# Fitting a minibinder to the strands of diphosphoinositol-polyphosphate diphosphatase

A tryptophan stands out on one strand of diphosphoinositol-polyphosphate diphosphatase, offering a broad ring to pack against and a backbone to hydrogen-bond with. A 74-residue minibinder was modelled against the site around it, then changed one substitution at a time. Nothing was measured in a lab: every structure and every outcome here was computed.

The target sequence: MMKLKSNQTRTYDGDGYKKRAACLCFRSESEEEVLLVSSSRHPDRWIVPGGGMEPEEEPSVAAVREVCEEAGVKGTLGRLVGIFENQERKHRTYVYVLIVTEVLEDWEDSVNIGNLGNRARSCLKKKKKKAR

The starting binder: PKTIYIRYSELLRAAKKEMKKNKGLKGVEVTLPLKVKNLDDDDDDDEVDADATFTYYNTEDGAPIDFTLRRRRN

Co-folded model of the target and the binder:
Amino acid sequence: MMKLKSNQTRTYDGDGYKKRAACLCFRSESEEEVLLVSSSRHPDRWIVPGGGMEPEEEPSVAAVREVCEEAGVKGTLGRLVGIFENQERKHRTYVYVLIVTEVLEDWEDSVNIGNLGNRARSCLKKKKKKAR
Amino acid sequence: PKTIYIRYSELLRAAKKEMKKNKGLKGVEVTLPLKVKNLDDDDDDDEVDADATFTYYNTEDGAPIDFTLRRRRN
Repeated sequence: MMKLKSNQTRTYDGDGYKKRAACLCFRSESEEEVLLVSSSRHPDRWIVPGGGMEPEEEPSVAAVREVCEEAGVKGTLGRLVGIFENQERKHRTYVYVLIVTEVLEDWEDSVNIGNLGNRARSCLKKKKKKAR
Repeated sequence: PKTIYIRYSELLRAAKKEMKKNKGLKGVEVTLPLKVKNLDDDDDDDEVDADATFTYYNTEDGAPIDFTLRRRRN
């Protein structure tokens, strides 16, 4: 069944800014080291993991989802750091603290695009390699 | 995608230093040269040079947010 907004994977505020969520993913509760991910489009850039919020998605849910999808980590969600605007790119991003507790070993790498396969999401669906 | 960890306290310190230089601004974009390790994973490796570019907002709750780390070219 197709939602009314299913043809739009992007959401926007009333002023046209794209709604995004992201996490400052810290290695531990000391918050001394923060995680960055490489950008596949710009290989010389490392960025805070994050991305567009989906329709009707709470910002905190989007932040956790995007971190899992882009960085392959899960953790304990912490405080909202703030809501930040990038006027140049027309983005508005909710940024949360996340303390990393789990690293997914089978998250999708840069797939061999010769046959993309049917990678429906960035998070690997067969993620059973997690130690507990 | 590849992941790395960088020291967050150094980003905060650099951002606050730049804000002191530019008290009249509501926010600044800061580029900070850093050395980072484990560009490909979080195991202990050689350090490499990089530039961290981030935006810091002059607010009560400001933090170095919306930033990108880029390996220094040349």

In the starting model, the target's Trp46 touched binder residues Lys2, Ile4, Leu39 and Leu69. The binder's first strand paired with the target backbone at Val34 and Leu36, while its fourth strand lay along target residues Asp44 to Val48. Each mutant was made from, and compared with, the baseline, meaning the best design up to that point.

## The fourth strand

With Arg70Tyr in the binder, its affinity for the target was predicted to hold steady. The original arginine, on the fourth strand, lay against the target's Asp44 and Arg45, putting like charges close together. Tyrosine removed that pairing and hydrogen-bonded to Arg45, but gave up Asp44, and binder Thr68 lost touch with target Ile47. The gains and losses may have cancelled.

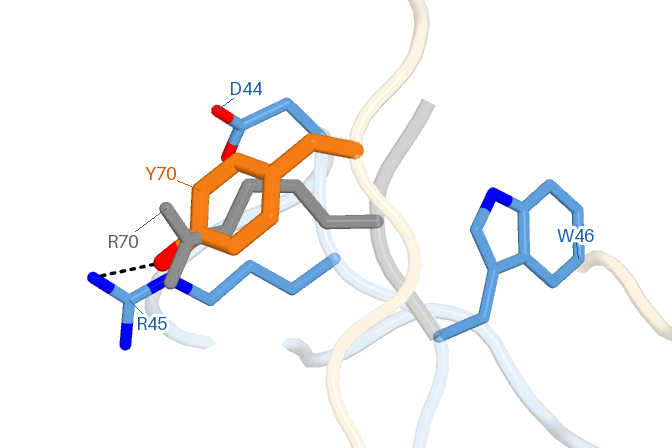
Arg70Tyr beside target Asp44, Arg45 and Trp46, with the old side chain in gray, the new one in orange and target residues in blue. The close-ups each come from a single predicted structure, whose polar contacts are dashed; a bond that most other predictions lack is treated as absent in the text.

Leu69Phe, one position earlier, was modelled as neutral for binding. The ring met the same target residues as the leucine, Leu36 and Trp46, but the backbone hydrogen bond to Trp46 disappeared. Among the changes elsewhere, binder Leu39 swapped target Trp46 for Glu33, and binder Asp40 formed a salt bridge with target Arg27.

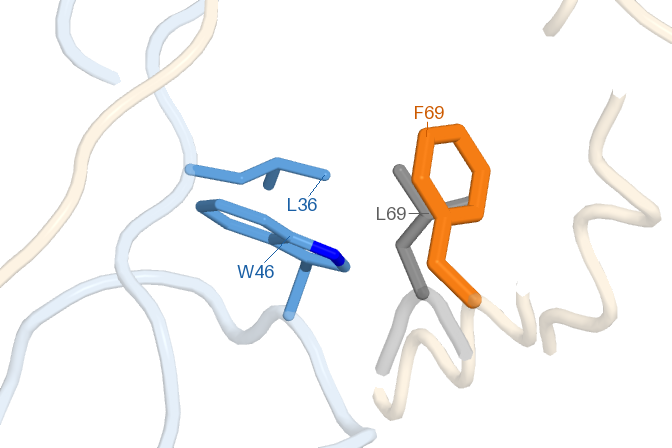
Leu69Phe with the target's Leu36 and Trp46.

Arg70Lys rendered the binder neither more nor less potent in predicted binding. Lysine kept the positive charge but had no lasting contact with the target, where arginine had reached Asp44 and Arg45. This suggested that the arginine's contacts were worth little on balance.

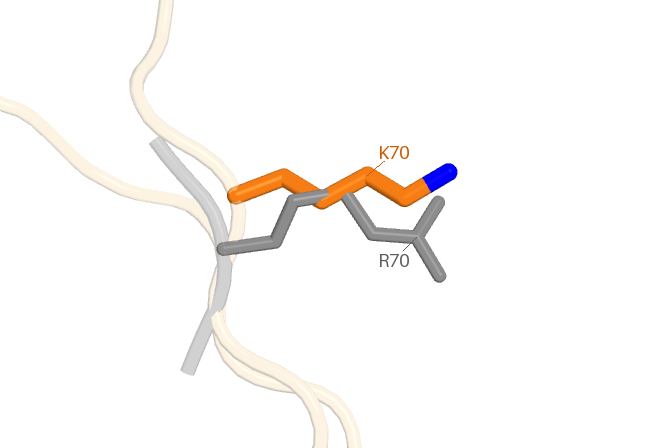
Arg70Lys, with the old binder overlaid on the new pose and no target residue near enough to draw.

When the binder carried Arg71Lys, its computed affinity stayed about the same. Arg71, further along the fourth strand, only grazed the target's Asp44 and Trp46, and lysine only grazed Asp44. A swap that preserved charge at the edge of the interface probably had little to disturb.

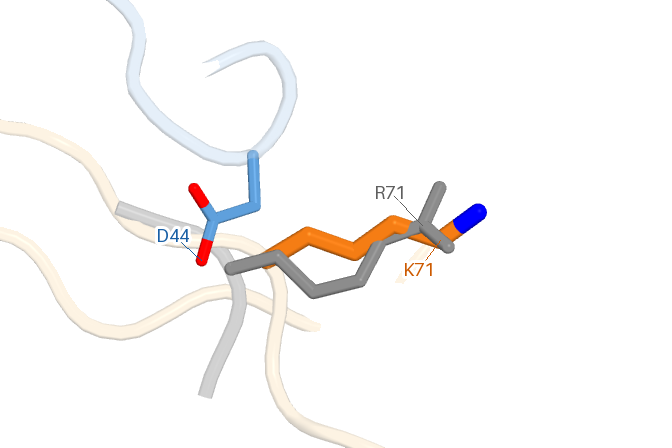
Arg71Lys near the target's Asp44.

Asp66Glu was predicted to be neutral for binding. At the beginning of the fourth strand, aspartate had just brushed target Asn86, while the longer glutamate reached target Arg89 and made a salt bridge. Meanwhile, binder Arg70 came away from target Asp44 and Arg45. Salt bridges exposed to water often add little, which may have applied here. The starting design remained the baseline.

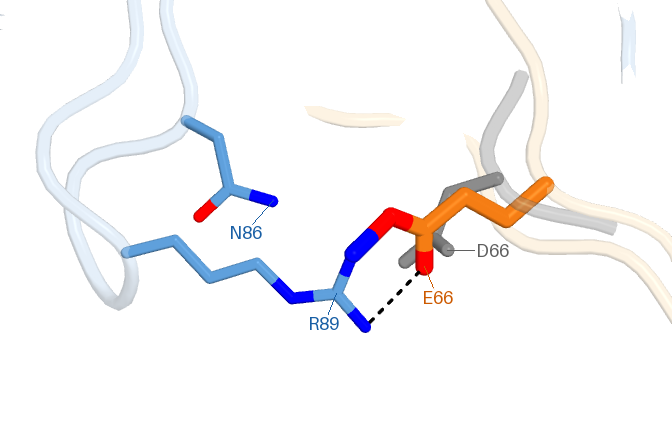
Asp66Glu with target Asn86 and Arg89, the old binder superimposed on the new pose.

## The first strand and the adjoining helix

Tyr8Val rendered the binder far less potent at binding the target, according to the prediction. Tyr8, in the first helix, had rested on the target's Leu24, Phe26 and Val34, with a backbone hydrogen bond to Glu32. The mutant could not be placed reliably on the target, so its contacts were unknown. Valine is also hydrophobic, but it was probably too short to cover this patch, and its branched shape suits helices poorly.

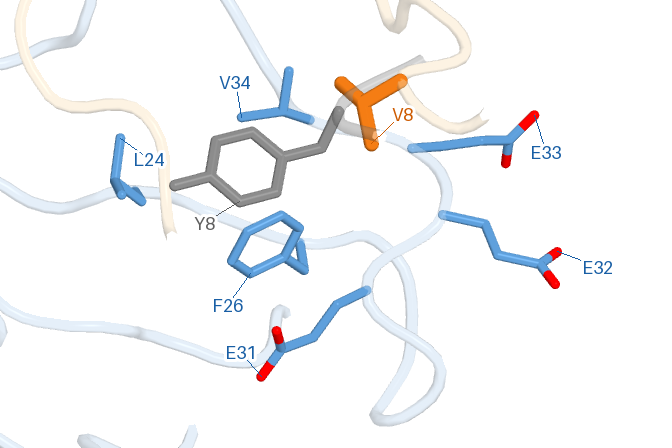
Tyr8Val among target residues including Leu24, Phe26, Glu32 and Val34.

With Arg7His, the binder's expected affinity was essentially unchanged. Arginine at this first-strand position scarcely reached target Glu32, whereas histidine settled against Glu33. On the fourth strand, Thr68 and Arg70 lost their respective contacts with target Ile47 and Asp44. Despite the acidic neighbors, a full positive charge seemed unnecessary at position 7.

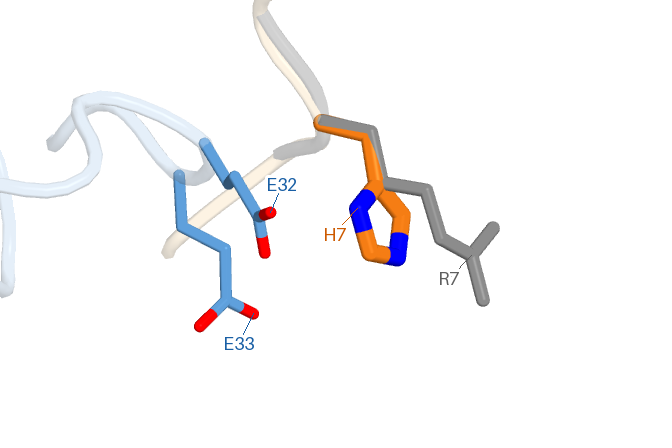
Arg7His next to the target's Glu32 and Glu33.

Tyr5Ser was computed to be strongly unfavorable for binding. From the first strand, the tyrosine had spread across target Arg27, Glu33, Val34 and Leu35. An aromatic ring suits such a mixed surface because it can lie against both hydrophobic residues and the carbon stems of charged ones. Serine offers almost none of that area, a likely reason why no trustworthy binding arrangement emerged.

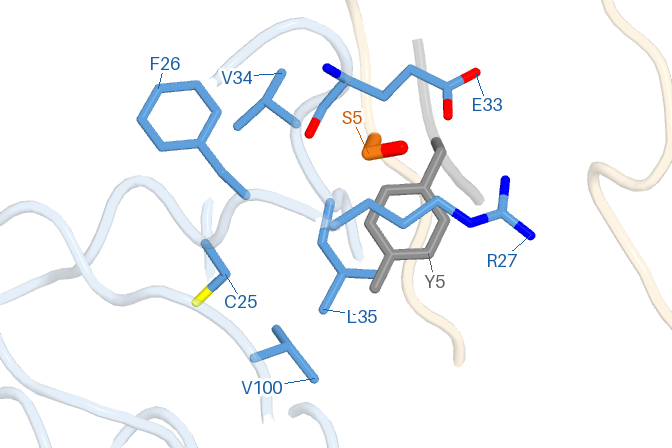
Tyr5Ser placed on the earlier design's pose, with target residues including Arg27, Glu33, Val34 and Leu35.

## Opposite the target's Arg45 and Trp46

Leu69Thr left the binder's predicted potency about where it was. The smaller, more polar threonine had no stable contact, giving up the leucine's packing against target Leu36 and Trp46 and its backbone bond to Trp46. The binder shifted, and its Leu39, Asp40 and Tyr57 made new contacts with target Glu33, Arg27 and Glu85, respectively. These may have made up the difference.

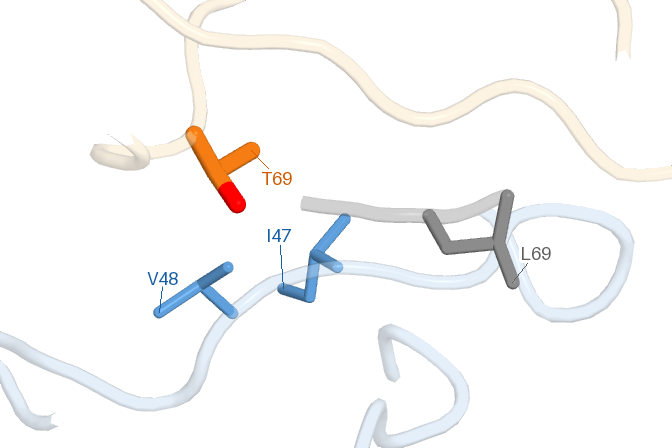
Leu69Thr with target Ile47 and Val48, the old binder overlaid on the new pose.

When the binder carried Arg70Trp, its modelled affinity held steady. Tryptophan lay against target Asp44 and Arg45 as arginine had, without bringing a positive charge close to Arg45. Since tyrosine and lysine had also made no clear difference, neither charge nor bulk appeared to matter much here. The baseline was still the starting design.

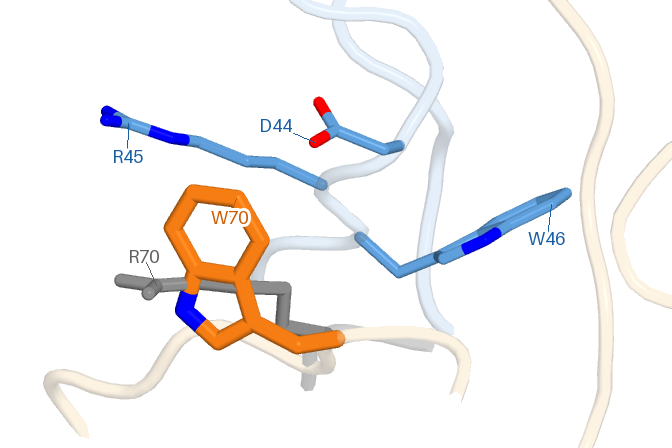
Arg70Trp alongside target Asp44, Arg45 and Trp46.

## The binder's loops and neighboring strands

Ile65Leu was predicted to be favorable for binding, and it became the new baseline. In the loop before the fourth strand, isoleucine had touched target Leu24, Val81 and Phe84. Leucine kept Phe84 but exchanged the others for Val48 and Val95. Binder Ala63 also reached Phe84, while Thr68 lost target Ile47. The two side chains are the same size, so moving the branch one carbon outward probably gave a better fit to this hydrophobic surface.

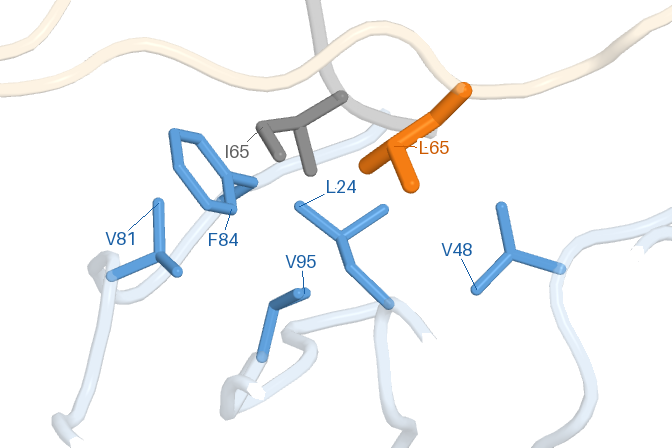
Ile65Leu among the target's Leu24, Val48, Val81, Phe84 and Val95.

Lys37Arg rendered the binder less potent in computed binding and was not kept. Neither side chain at this second-strand position made lasting contact with the target. Nearby, binder Leu39 lost its hold on target Trp46, which hinted at an indirect effect, although the contacts did not show how it arose.

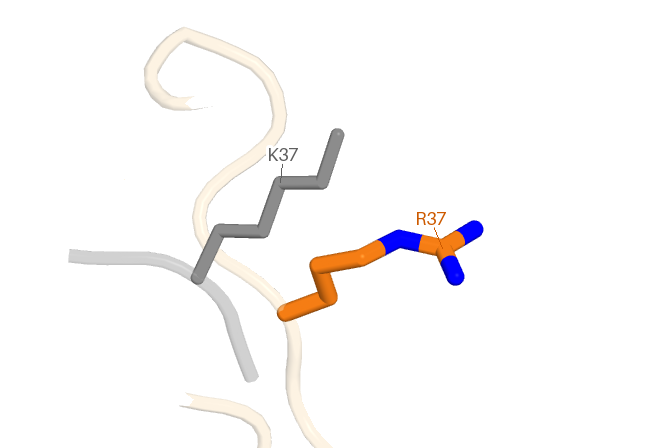
Lys37Arg, with the old binder superimposed on the new pose and no target residue within drawing range.

With Leu69Phe added to the Ile65Leu baseline, predicted affinity fell sharply. In this baseline, Leu69 leaned on target Trp46 and made its backbone hydrogen bond with Asp44. Phenylalanine kept both and added target Leu36, so the local contacts did not explain the drop. The binder did move, however, and perhaps the larger ring no longer suited the arrangement adopted with Leu65. The substitution had been neutral in the starting design, a reminder that an effect can depend on the surrounding sequence. Leu69 stayed.

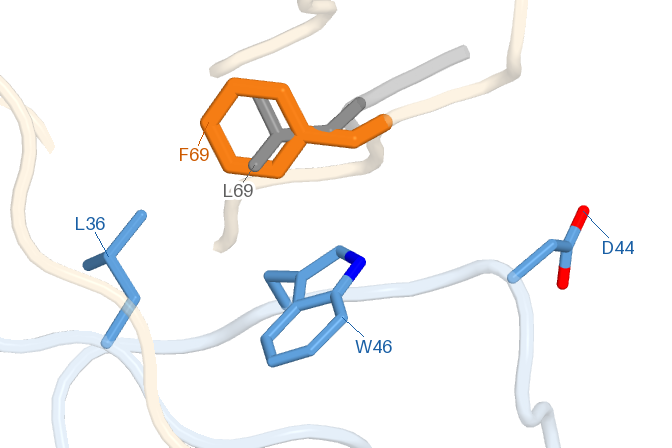
Leu69Phe with the target's Leu36, Asp44 and Trp46.

Pro64Ile was modelled as favorable for binding and joined Ile65Leu in the baseline. This loop residue did little directly: proline skimmed target Leu24 and Val48, and isoleucine skimmed only Leu24. The new contact appeared elsewhere, as a backbone hydrogen bond between binder Ser9 and target Glu32. Removing proline's constraint on the backbone may have let the binder settle more comfortably.

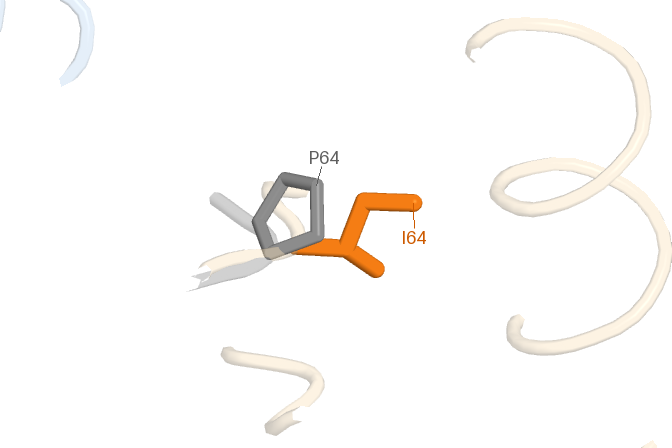
Pro64Ile, with no target residue close enough to appear.

Tyr5Leu made the binder much less potent in predicted binding, and the baseline kept its tyrosine. Leucine still touched target Arg27 and Leu35 but lost Glu33 and Val34, instead meeting Trp107 and forming a backbone bond with Val111. The binder shifted, and its Phe67 and Leu69 lost their backbone bonds to target Trp46 and Asp44. Together with the serine mutant, this suggested that position 5 needed tyrosine's size and shape, and that hydrophobicity alone was insufficient.

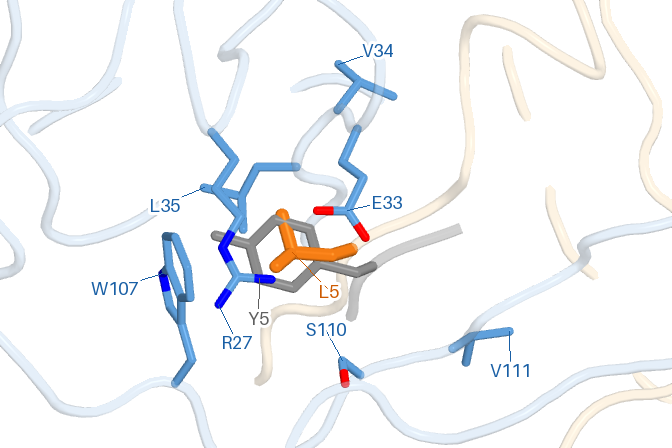
Tyr5Leu with target residues including Arg27, Leu35, Trp107 and Val111, the old binder overlaid on the new pose.

When the binder carried Asp46Glu, its affinity was predicted to rise, and the substitution was kept. It lengthened an acidic side chain in one of the binder's loops by a single carbon. Neither version had a stable contact with the target, so the contacts left this gain unexplained.

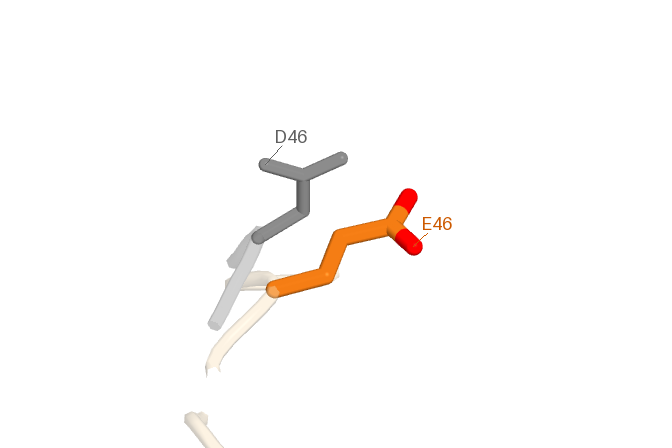
The binder's Asp46Glu, with no target residue near enough to show.

## What this target wants from a binder

The best design overall was Asp46Glu/Pro64Ile/Ile65Leu. It was predicted to bind far better than the starting design, with a confidently modelled interface.

Its sequence: PKTIYIRYSELLRAAKKEMKKNKGLKGVEVTLPLKVKNLDDDDDDEEVDADATFTYYNTEDGAILDFTLRRRRN

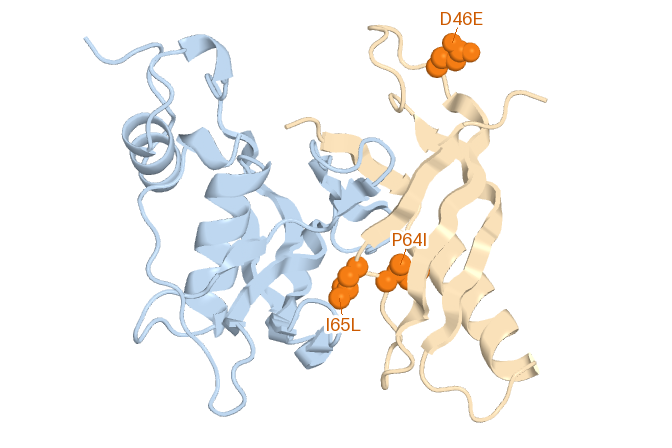
The whole final complex, with the target in pale blue, the binder in pale orange and the Asp46Glu/Pro64Ile/Ile65Leu side chains as orange spheres.

The predictions favored a binder that paired its backbone with the target along both the first and fourth strands. In the final model, binder Ile4 and Ile6 bonded to target Leu36 and Val34, while binder Leu65, Phe67 and Leu69 bonded to target Val48, Trp46 and Asp44. Binder Lys2, Ile4, Leu39 and Leu69 gathered around Trp46.

Among side chains, the clearest preference was for the large aromatic tyrosines at binder positions 5 and 8, the former lying across target Arg27 and Glu33 to Leu35, the latter on Leu24, Phe26 and Val34. The predictions also favored leucine at 65, against target Phe84 and Val95, and isoleucine over proline at 64. Away from direct contact, they preferred glutamate at binder position 46 and lysine at 37, for unclear reasons.

The changes to avoid, by these predictions, were smaller side chains in place of either tyrosine and, once Leu65 was present, phenylalanine at 69 or arginine at 37. Binder positions 7, 66, 70 and 71 tolerated the substitutions tried in the starting design, but neither adding a salt bridge nor removing a like-charge pair there improved predicted binding.